The target is an REase AHJR-like domain-containing protein from Cyanobacteriota.

Target sequence: MTHQENRSPLEHRRLLRLAKEYQEKGFEVILDPSPDDLPPDLAGCSLDLVAVSTDKTIAAEVRSRETLALNGSEDLRHISEKVQMLPGWEFELVITNPRKKSHAHKGQTDD

Starting nanobody, numbered sequentially along the chain: QVQLQESGGGLVQAGGSLRLSCAASGNTFSTKPYGWYRQAPGKEREFVAAILSSGVTNYADSVKGRFTISRDNAKNTVYLQMNSLKPEDTAVYYCASLPAGYWGQGTQVTVSS

The predicted pose of the binder on its target:
């Protein structure tokens, strides 16, 4: 079962934010790329995001710490190894956490 | 799967113009970025121009102001208009889908002085 089939709301929100960050940097972003979006070496991989620019392409994955604890990271290692073999590609793993009390009003009932 | 076919190359005098075409087949042309690359004898393949699905373009410094990349989604075609050609533009020009890296067979451009 692929990570895309089990993406949490936390991971999904972070993924959308990551896509915006890449777009603001001038990348063309493809969310949940299909096999036809990917080189043959990656067509068997389930990727969260591919960001394309004029001089490099980034494969990016978003995981929560909970997802890593439940499912491990072997798929990420395989993806990273394959990406490393592709000229002009880079791999980025983004780890996201639940929001902490750094939201000033998370405890809006501080009373 | 995407298949790409370049055309429009040839022999041209310095200062002349050529328009390259890249016909794409496949189900997803309008949603993909495309690029033009070139490879001169004895050199590595180098970037020339890219066009994103949004229509945003970028160019290598060596071709800025002389080359224009464009796309026609109704015809599944990417173009490279090359003006003010120089002998150093002589190369095989390749079209590529991005990020998948499907490449065409290339078209030869030769610019005589």
């Amino acid at each position: 079962m692929t990570h895309q089939e089990n993406r949490s709301p936390l991971e999904h929100r972070r993924l959308l934010r990551l896509a915006k960050e890449y777009q603001e940097k001038g990348f063309e972003v493809i969310l949940d790329p299909s096999p036809d979006d990917l080189p043959p070496d990656l067509a068997g991989c389930s990727l969260d995001l591919v960001a394309v620019s004029t001089d490099k392409t980034i494969a990016a994955e978003v995981r929560s710490r909970e997802t890593l604890a439940l499912n491990g990271s072997e798929d990420l290692r395989h993806i990273s190894e394959k990406v490393q073999m592709l000229p002009g590609w880079e791999f980025e793993l983004v780890i996201t956490n639940p929001r902490k009390k750094s939201h000033a009003h998370k405890g809006q009932t501080d009373d | 799967q995407v298949q790409l076919q370049e055309s429009g190359g040839g022999l041209v005098q310095a200062g002349g113009s050529l328009r390259l075409s890249c016909a794409a087949s496949g189900n997803t042309f309008s949603t993909k970025p495309y690029g033009w690359y070139r490879q001169a004898p004895g050199k590595e393949r180098e970037f020339v121009a890219a066009i994103l699905s949004s229509g945003v373009t970028n160019y290598a410094d060596s071709v800025k102001g002389r080359f224009t990349i464009s796309r026609d989604n109704a015809k599944n075609t990417v173009y490279l208009q090359m003006n003010s050609l120089k002998p150093e533009d002589t190369a095989v020009y390749y079209c590529a889908s991005l990020p998948a890296g499907y490449w065409g067979q290339g078209t030869q451009v030769t610019v005589s002085s």

All structures and changes in binding described here are computed predictions, and none has been measured.

## Mutant 1: p.Leu52Asn

The first substitution replaces a hydrophobic leucine in the nanobody's CDR2 with polar asparagine. The starting design has no reliable predicted position on the target, so Leu52 has no contacts to report.

The mutant scores below the starting design, which remains the template. It cannot be placed reliably either, leaving no structural explanation for the difference.

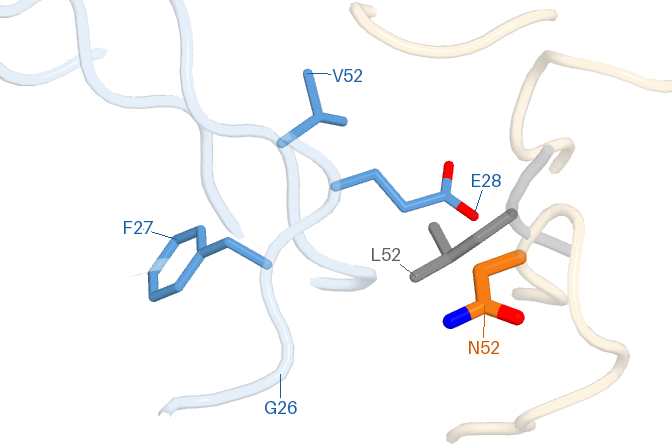
Close-up of p.Leu52Asn with target Gly26, Phe27, Glu28 and Val52, showing the old side chain in gray, the new one in orange and the target's residues in blue. Each close-up shows one of several predicted models, with close polar atoms joined by dashes; a bond that most other predictions lack is treated as absent in the text.

## Mutant 2: p.Pro33Arg

In CDR1, rigid Pro33, whose contacts are likewise unknown, gives way to a long, positively charged arginine.

The result is a large predicted gain, and this mutant becomes the template. The nanobody now has a defined position, with Arg33 forming a salt bridge to target Glu28 and lying against target Val52. Both sit in strands, and arginine probably suits the pair because its charged tip can meet the acid while its hydrocarbon stem covers the valine.

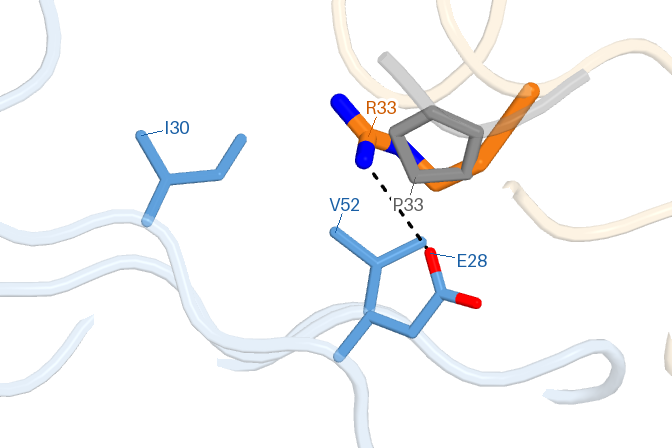
Close-up of p.Pro33Arg with target Glu28, Ile30 and Val52.

## Mutant 3: p.Asn58Gly

Asn58, in CDR2, hydrogen bonds to target Thr54 and Asp55 and rests against the threonine. Glycine removes its side chain altogether.

This mutant scores above the template and takes its place. Gly58 only grazes target Thr54, and elsewhere the nanobody's Asn27 loses a hydrogen bond to target Asp36. The contacts alone do not explain the gain. Perhaps a side chain here crowds the target's loop, or glycine's flexible backbone lets CDR2 settle more comfortably.

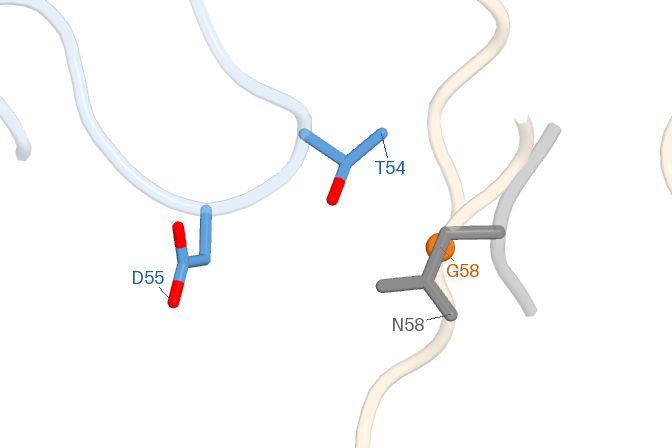
Close-up of p.Asn58Gly with target Thr54 and Asp55.

## Mutant 4: p.Leu52Ile

In the current template, the nanobody's Leu52 lies against target Glu28, Ser53 and Thr54. Isoleucine has the same size but branches closer to the backbone.

The swap is expected to hurt binding, so leucine stays. Ile52 touches the same target residues, which leaves the cause unclear, though its shape may fit them less well.

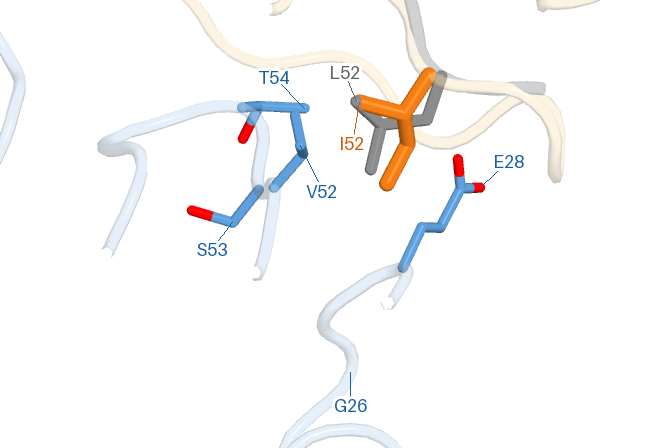
Close-up of p.Leu52Ile with target Gly26, Glu28, Val52, Ser53 and Thr54.

## Mutant 5: p.Arg33Pro + p.Gly58Asn + p.Ala100Ser

This combination restores the original residues at positions 33 and 58 and adds a hydroxyl in CDR3. Arg33 pairs with target Glu28, Gly58 skims target Thr54, and Ala100 touches target Leu38 while sharing a main-chain hydrogen bond with target Asp37.

The mutant scores far below the template. Pro33 still meets target Val52, but the salt bridge is gone, as is the side-chain bond from the nanobody's Ser54 to Glu28. Asn58 bonds to target Thr54 again, and Ser100 keeps the main-chain bond but leaves Leu38. Undoing two favorable substitutions could account for the loss, so serine's own effect is unknown.

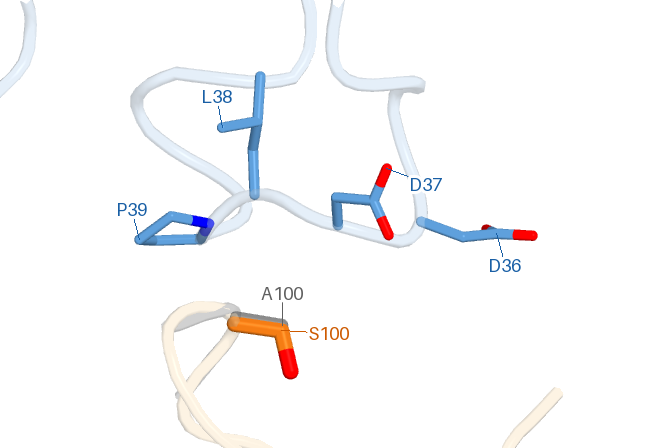
Close-up of p.Ala100Ser with target Asp36, Asp37, Leu38 and Pro39.

## Mutant 6: p.Arg33Ala

Alanine trims Arg33 to a methyl group, removing the charge that meets target Glu28 and most of the stem that covers target Val52.

A large predicted loss follows. Ala33 hardly reaches either residue, and the nanobody's Ser54 again loses its side-chain bond to Glu28. Arginine therefore seems to do more than make its own contacts, perhaps holding the glutamate where CDR2 can reach it.

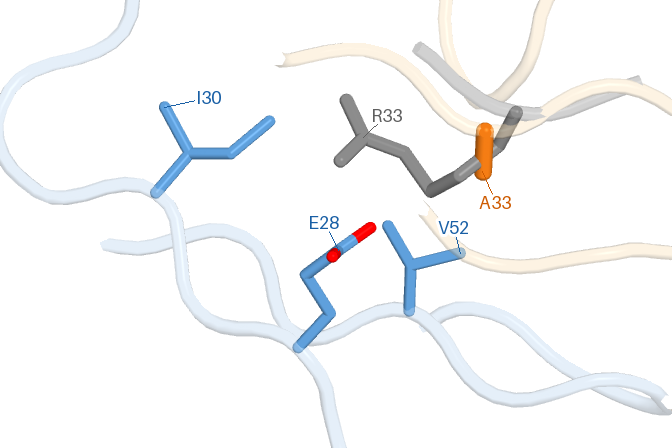
Close-up of p.Arg33Ala with target Glu28, Ile30 and Val52.

## Mutant 7: p.Ser53Pro + p.Gly58Met + p.Tyr102Phe

The nanobody's Ser53 hydrogen bonds to target Glu28 through both backbone and side chain. Gly58 lightly touches target Thr54, and Tyr102 in CDR3 brushes target Asp36.

Together, the substitutions are predicted to destabilize the complex severely, and the nanobody's position becomes uncertain. Proline lacks both a backbone NH and a hydroxyl, so it cannot bond to Glu28 as serine does. Methionine may also crowd position 58, but the three effects cannot be separated.

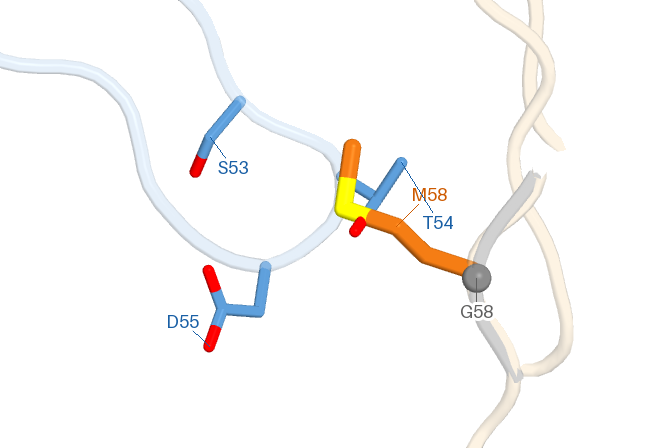
Close-up of p.Gly58Met, laid onto the template's pose, with target Ser53, Thr54 and Asp55.

## Mutant 8: p.Arg33Thr

Threonine offers a short, neutral side chain with a hydroxyl in place of Arg33, the partner of target Glu28 and Val52.

It scores far below arginine. Thr33 does hydrogen bond to Glu28 and touch Val52, yet the nanobody's Ser54 loses both its backbone and side-chain bonds to the glutamate. A neutral hydrogen bond appears to be a poor replacement for arginine's charge and reach.

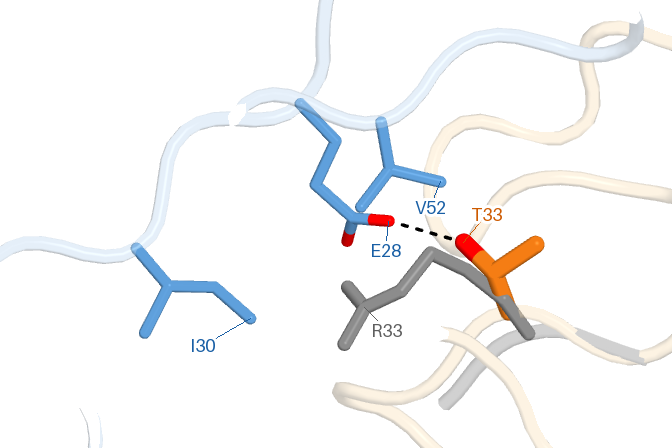
Close-up of p.Arg33Thr with target Glu28, Ile30 and Val52.

## Mutant 9: p.Gly58Tyr

Here a large aromatic side chain goes where Gly58 makes only faint contact with target Thr54.

Tyrosine is expected to hurt binding badly, and no dependable arrangement of the complex emerges. There are no new contacts to inspect, but the result fits the idea that this position has little spare room.

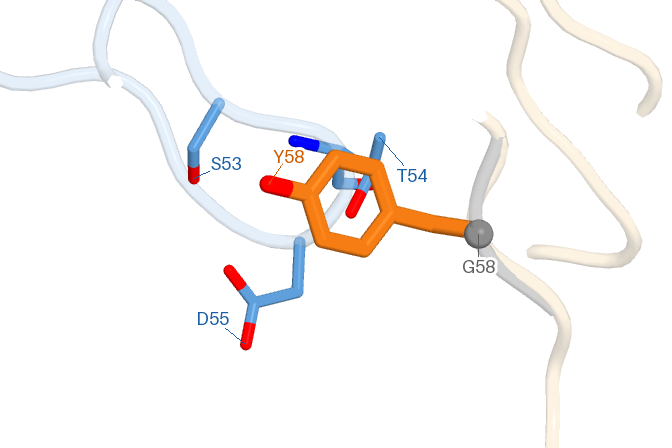
Close-up of p.Gly58Tyr, laid onto the template's pose, with target Ser53, Thr54 and Asp55.

## Mutant 10: p.Gly58Thr

Threonine is a much smaller addition at Gly58, beside target Thr54.

It too brings a large predicted loss. Thr58 presses against Thr54, and contacts shift elsewhere: the nanobody's Gln1 backbone bonds to target Asp36, its Lys32 forms a salt bridge with target Asp37, and its Pro99 moves from target Val50 to Thr57. Even a modest side chain may nudge the nanobody into a poorer fit, for which the extra contacts do not compensate.

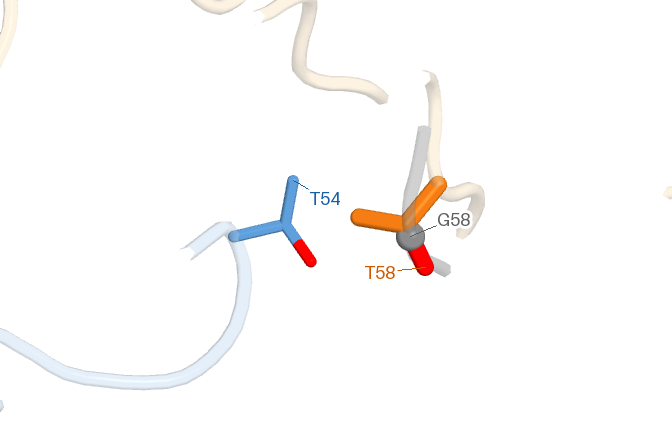
Close-up of p.Gly58Thr with target Thr54.

## Mutant 11: p.Leu52Ser + p.Ser54Asn + p.Pro99Ile

In CDR2, Leu52 covers target Glu28, Ser53 and Thr54, while Ser54 bonds to that glutamate through backbone and side chain. In CDR3, Pro99 sits on a hydrophobic patch formed by target Ile30, Val50, Val52 and Trp89.

The mutant falls far below the template and cannot be positioned with confidence. Serine offers less surface than leucine, and isoleucine lacks proline's compact ring, so both loops may fit less well. No single substitution can be blamed.

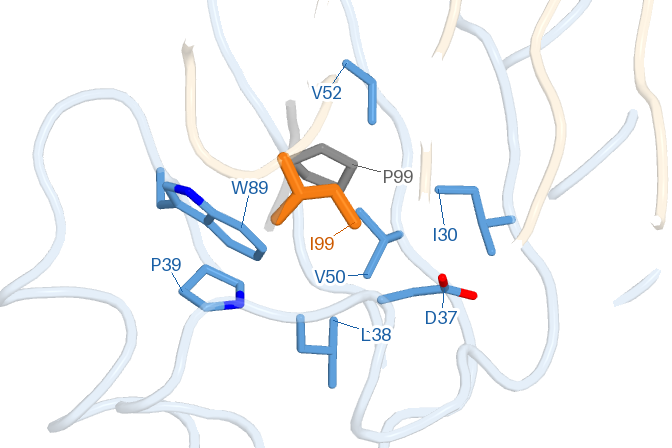
Close-up of p.Pro99Ile with target Ile30, Asp37, Leu38, Pro39, Val50, Val52 and Trp89.

## Mutant 12: p.Leu52Met + p.Ser53Gly + p.Pro99Val

These substitutions alter the nanobody's Leu52 and Ser53, both in contact with target Glu28, along with Pro99 on the hydrophobic patch.

The combination is predicted to destabilize the complex substantially. Met52 keeps leucine's contacts and adds target Val52, but Gly53 and the unchanged Ser54 now hold Glu28 only through their backbones. Val99 stays on the patch while losing target Ile30. A looser hold at either site could contribute.

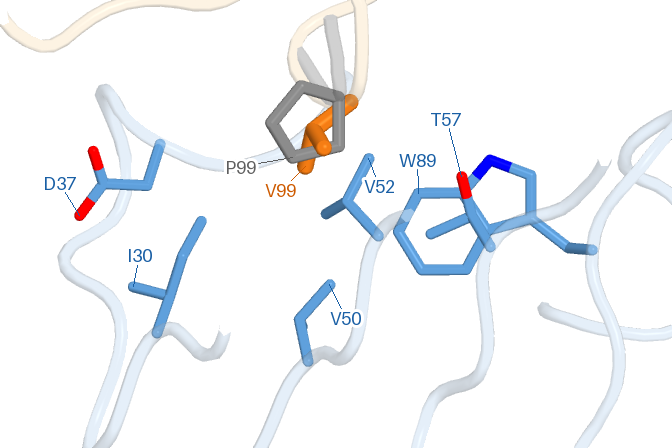
Close-up of p.Pro99Val with target Ile30, Asp37, Val50, Val52, Thr57 and Trp89.

## Mutant 13: p.Ser54Asn

This substitution now appears alone, replacing the CDR2 serine whose backbone and hydroxyl both bond to target Glu28.

The mutant scores below the template. Asn54 keeps the backbone bond, but its side chain does not take over the hydroxyl's role. It may simply give up that contact without offering anything in return.

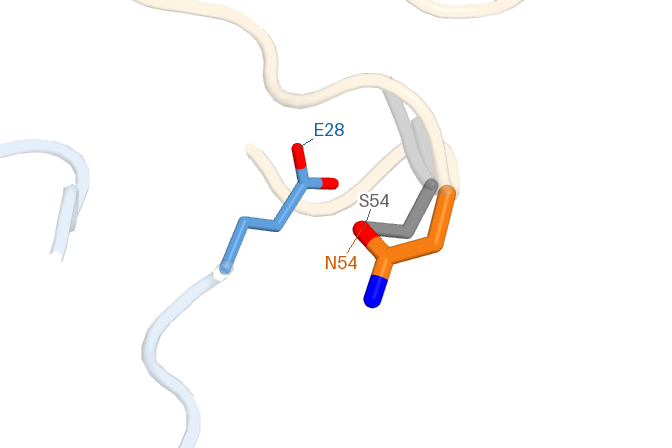
Close-up of p.Ser54Asn with target Glu28.

## Mutant 14: p.Leu52Ser + p.Pro99Ile + p.Ala100Arg

Leu52, beside target Glu28, and Pro99, on the hydrophobic patch, again become serine and isoleucine. This time arginine also replaces Ala100, which contacts target Asp37 and Leu38.

The predicted loss is large, and the binding mode is unresolved. Mutant 11 shares the first two substitutions and fares similarly, casting suspicion on that pair and revealing little about arginine.

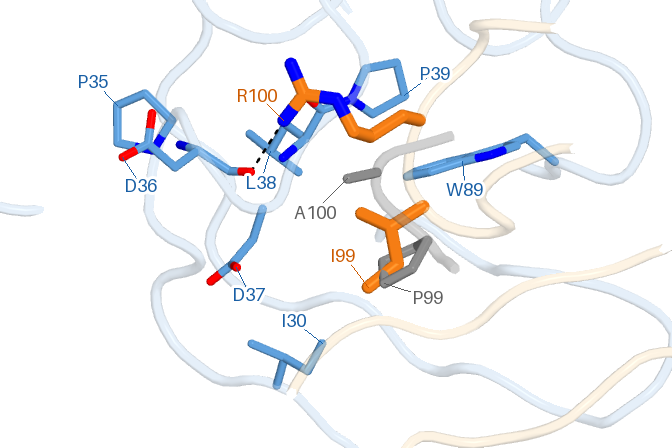
Close-up of p.Pro99Ile + p.Ala100Arg with target Ile30, Pro35, Asp36, Asp37, Leu38, Pro39 and Trp89.

## Mutant 15: p.Ser53Asn + p.Ser54Lys + p.Ala100Gln

Both CDR2 serines that bond to target Glu28 are replaced, together with Ala100 beside target Asp37 and Leu38.

This set is predicted to stabilize the complex and becomes the template. Asn53 and Lys54 keep only the backbone bonds to Glu28. Gln100 gives up alanine's main-chain bond, but its side chain bonds to the backbone of target Asp36 and lies along Asp37 and Leu38. The nanobody's Ser30 and Tyr102 gain contact with target Asp36 and Pro40, respectively, while Pro99 leaves target Val50.

Broader contact with this short helical stretch may help, as may lysine's positive charge near Glu28, although no new salt bridge appears. The credit belongs to the set as a whole.

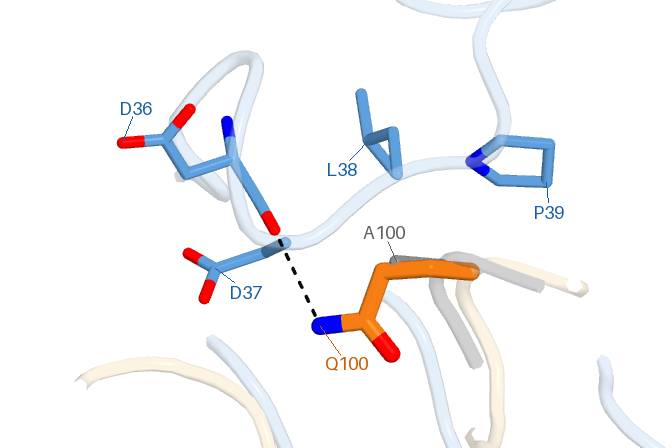
Close-up of p.Ala100Gln with target Asp36, Asp37, Leu38 and Pro39.

## Mutant 16: p.Arg33Phe + p.Leu52Ile + p.Lys54Arg

All three nanobody positions contact target Glu28: Arg33 through its salt bridge, Leu52 through packing and Lys54 through its backbone.

The mutant scores far below the template and has no trustworthy placement. Phenylalanine cannot form the salt bridge, and Ile52 is already a predicted loss on its own. Either could contribute, while the effect of Arg54 remains unknown.

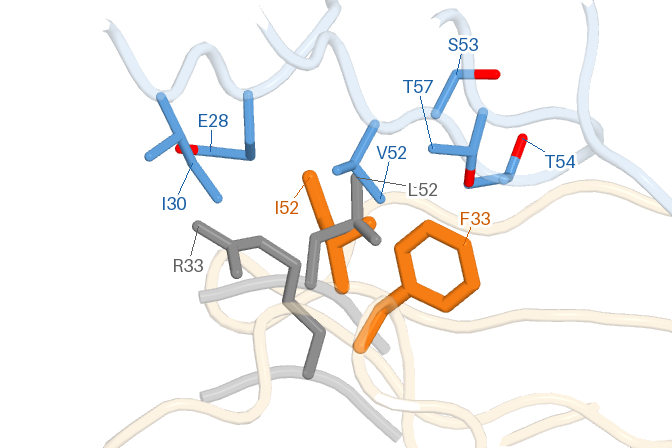
Close-up of p.Arg33Phe + p.Leu52Ile with target Glu28, Ile30, Val52, Ser53, Thr54 and Thr57.

## Mutant 17: p.Asn53Ser

The nanobody's Asn53, which bonds to target Glu28 through its backbone, returns to serine.

Predicted binding is essentially unchanged, and the template keeps asparagine. Ser53 regains its side-chain bond to Glu28, so that bond seems to add little here. This also suggests that the gain in mutant 15 comes from Lys54, Gln100 or both.

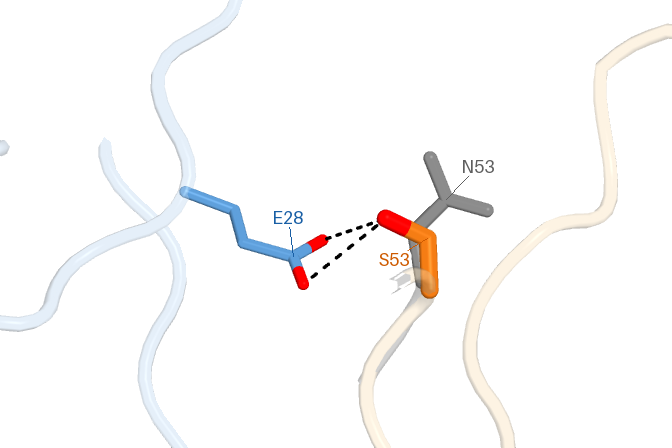
Close-up of p.Asn53Ser with target Glu28.

## What the target wants

The best design is mutant 15, which carries p.Pro33Arg + p.Ser53Asn + p.Ser54Lys + p.Asn58Gly + p.Ala100Gln. It scores far above the starting nanobody and has a confidently predicted interface.

Final sequence: QVQLQESGGGLVQAGGSLRLSCAASGNTFSTKRYGWYRQAPGKEREFVAAILNKGVTGYADSVKGRFTISRDNAKNTVYLQMNSLKPEDTAVYYCASLPQGYWGQGTQVTVSS

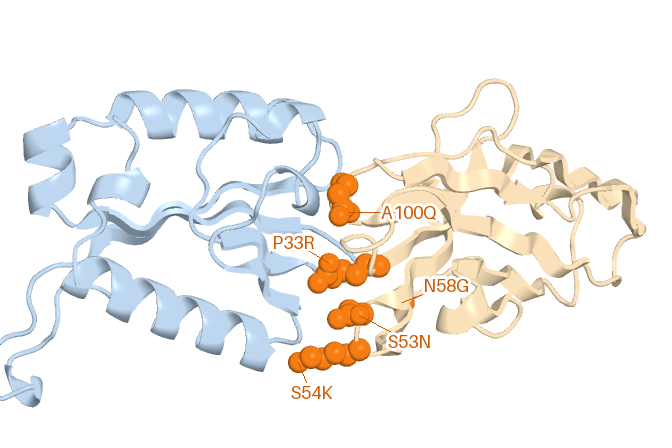
The whole final complex, with the target in pale blue, the nanobody in pale orange and the side chains that differ from the start as orange spheres.

Above all, the predictions favor a binder built around target Glu28. Arginine at nanobody position 33 supplies a salt bridge and covers target Val52, while the backbones at 53 and 54 add hydrogen bonds to the glutamate. Serine and asparagine serve about equally at 53. Next door, leucine at 52 is preferred to isoleucine, and it joins the nanobody's Ala50 against target Thr54. Position 58 does best as glycine.

In CDR3, the favored design keeps compact Pro99 on target Ile30, Val52 and Trp89, places polar Gln100 along target Asp36 to Leu38, and rests Tyr102 on target Pro40. These preferences are less certain, because those positions change only in combinations.

The predictions argue against short or uncharged residues at 33, added side chains at 58 and asparagine at 54, and they suggest caution with proline at 53 or with replacing Pro99. Extra contacts alone are a poor guide, since this target appears to reward a close fit around Glu28 and room beside its Thr54 loop.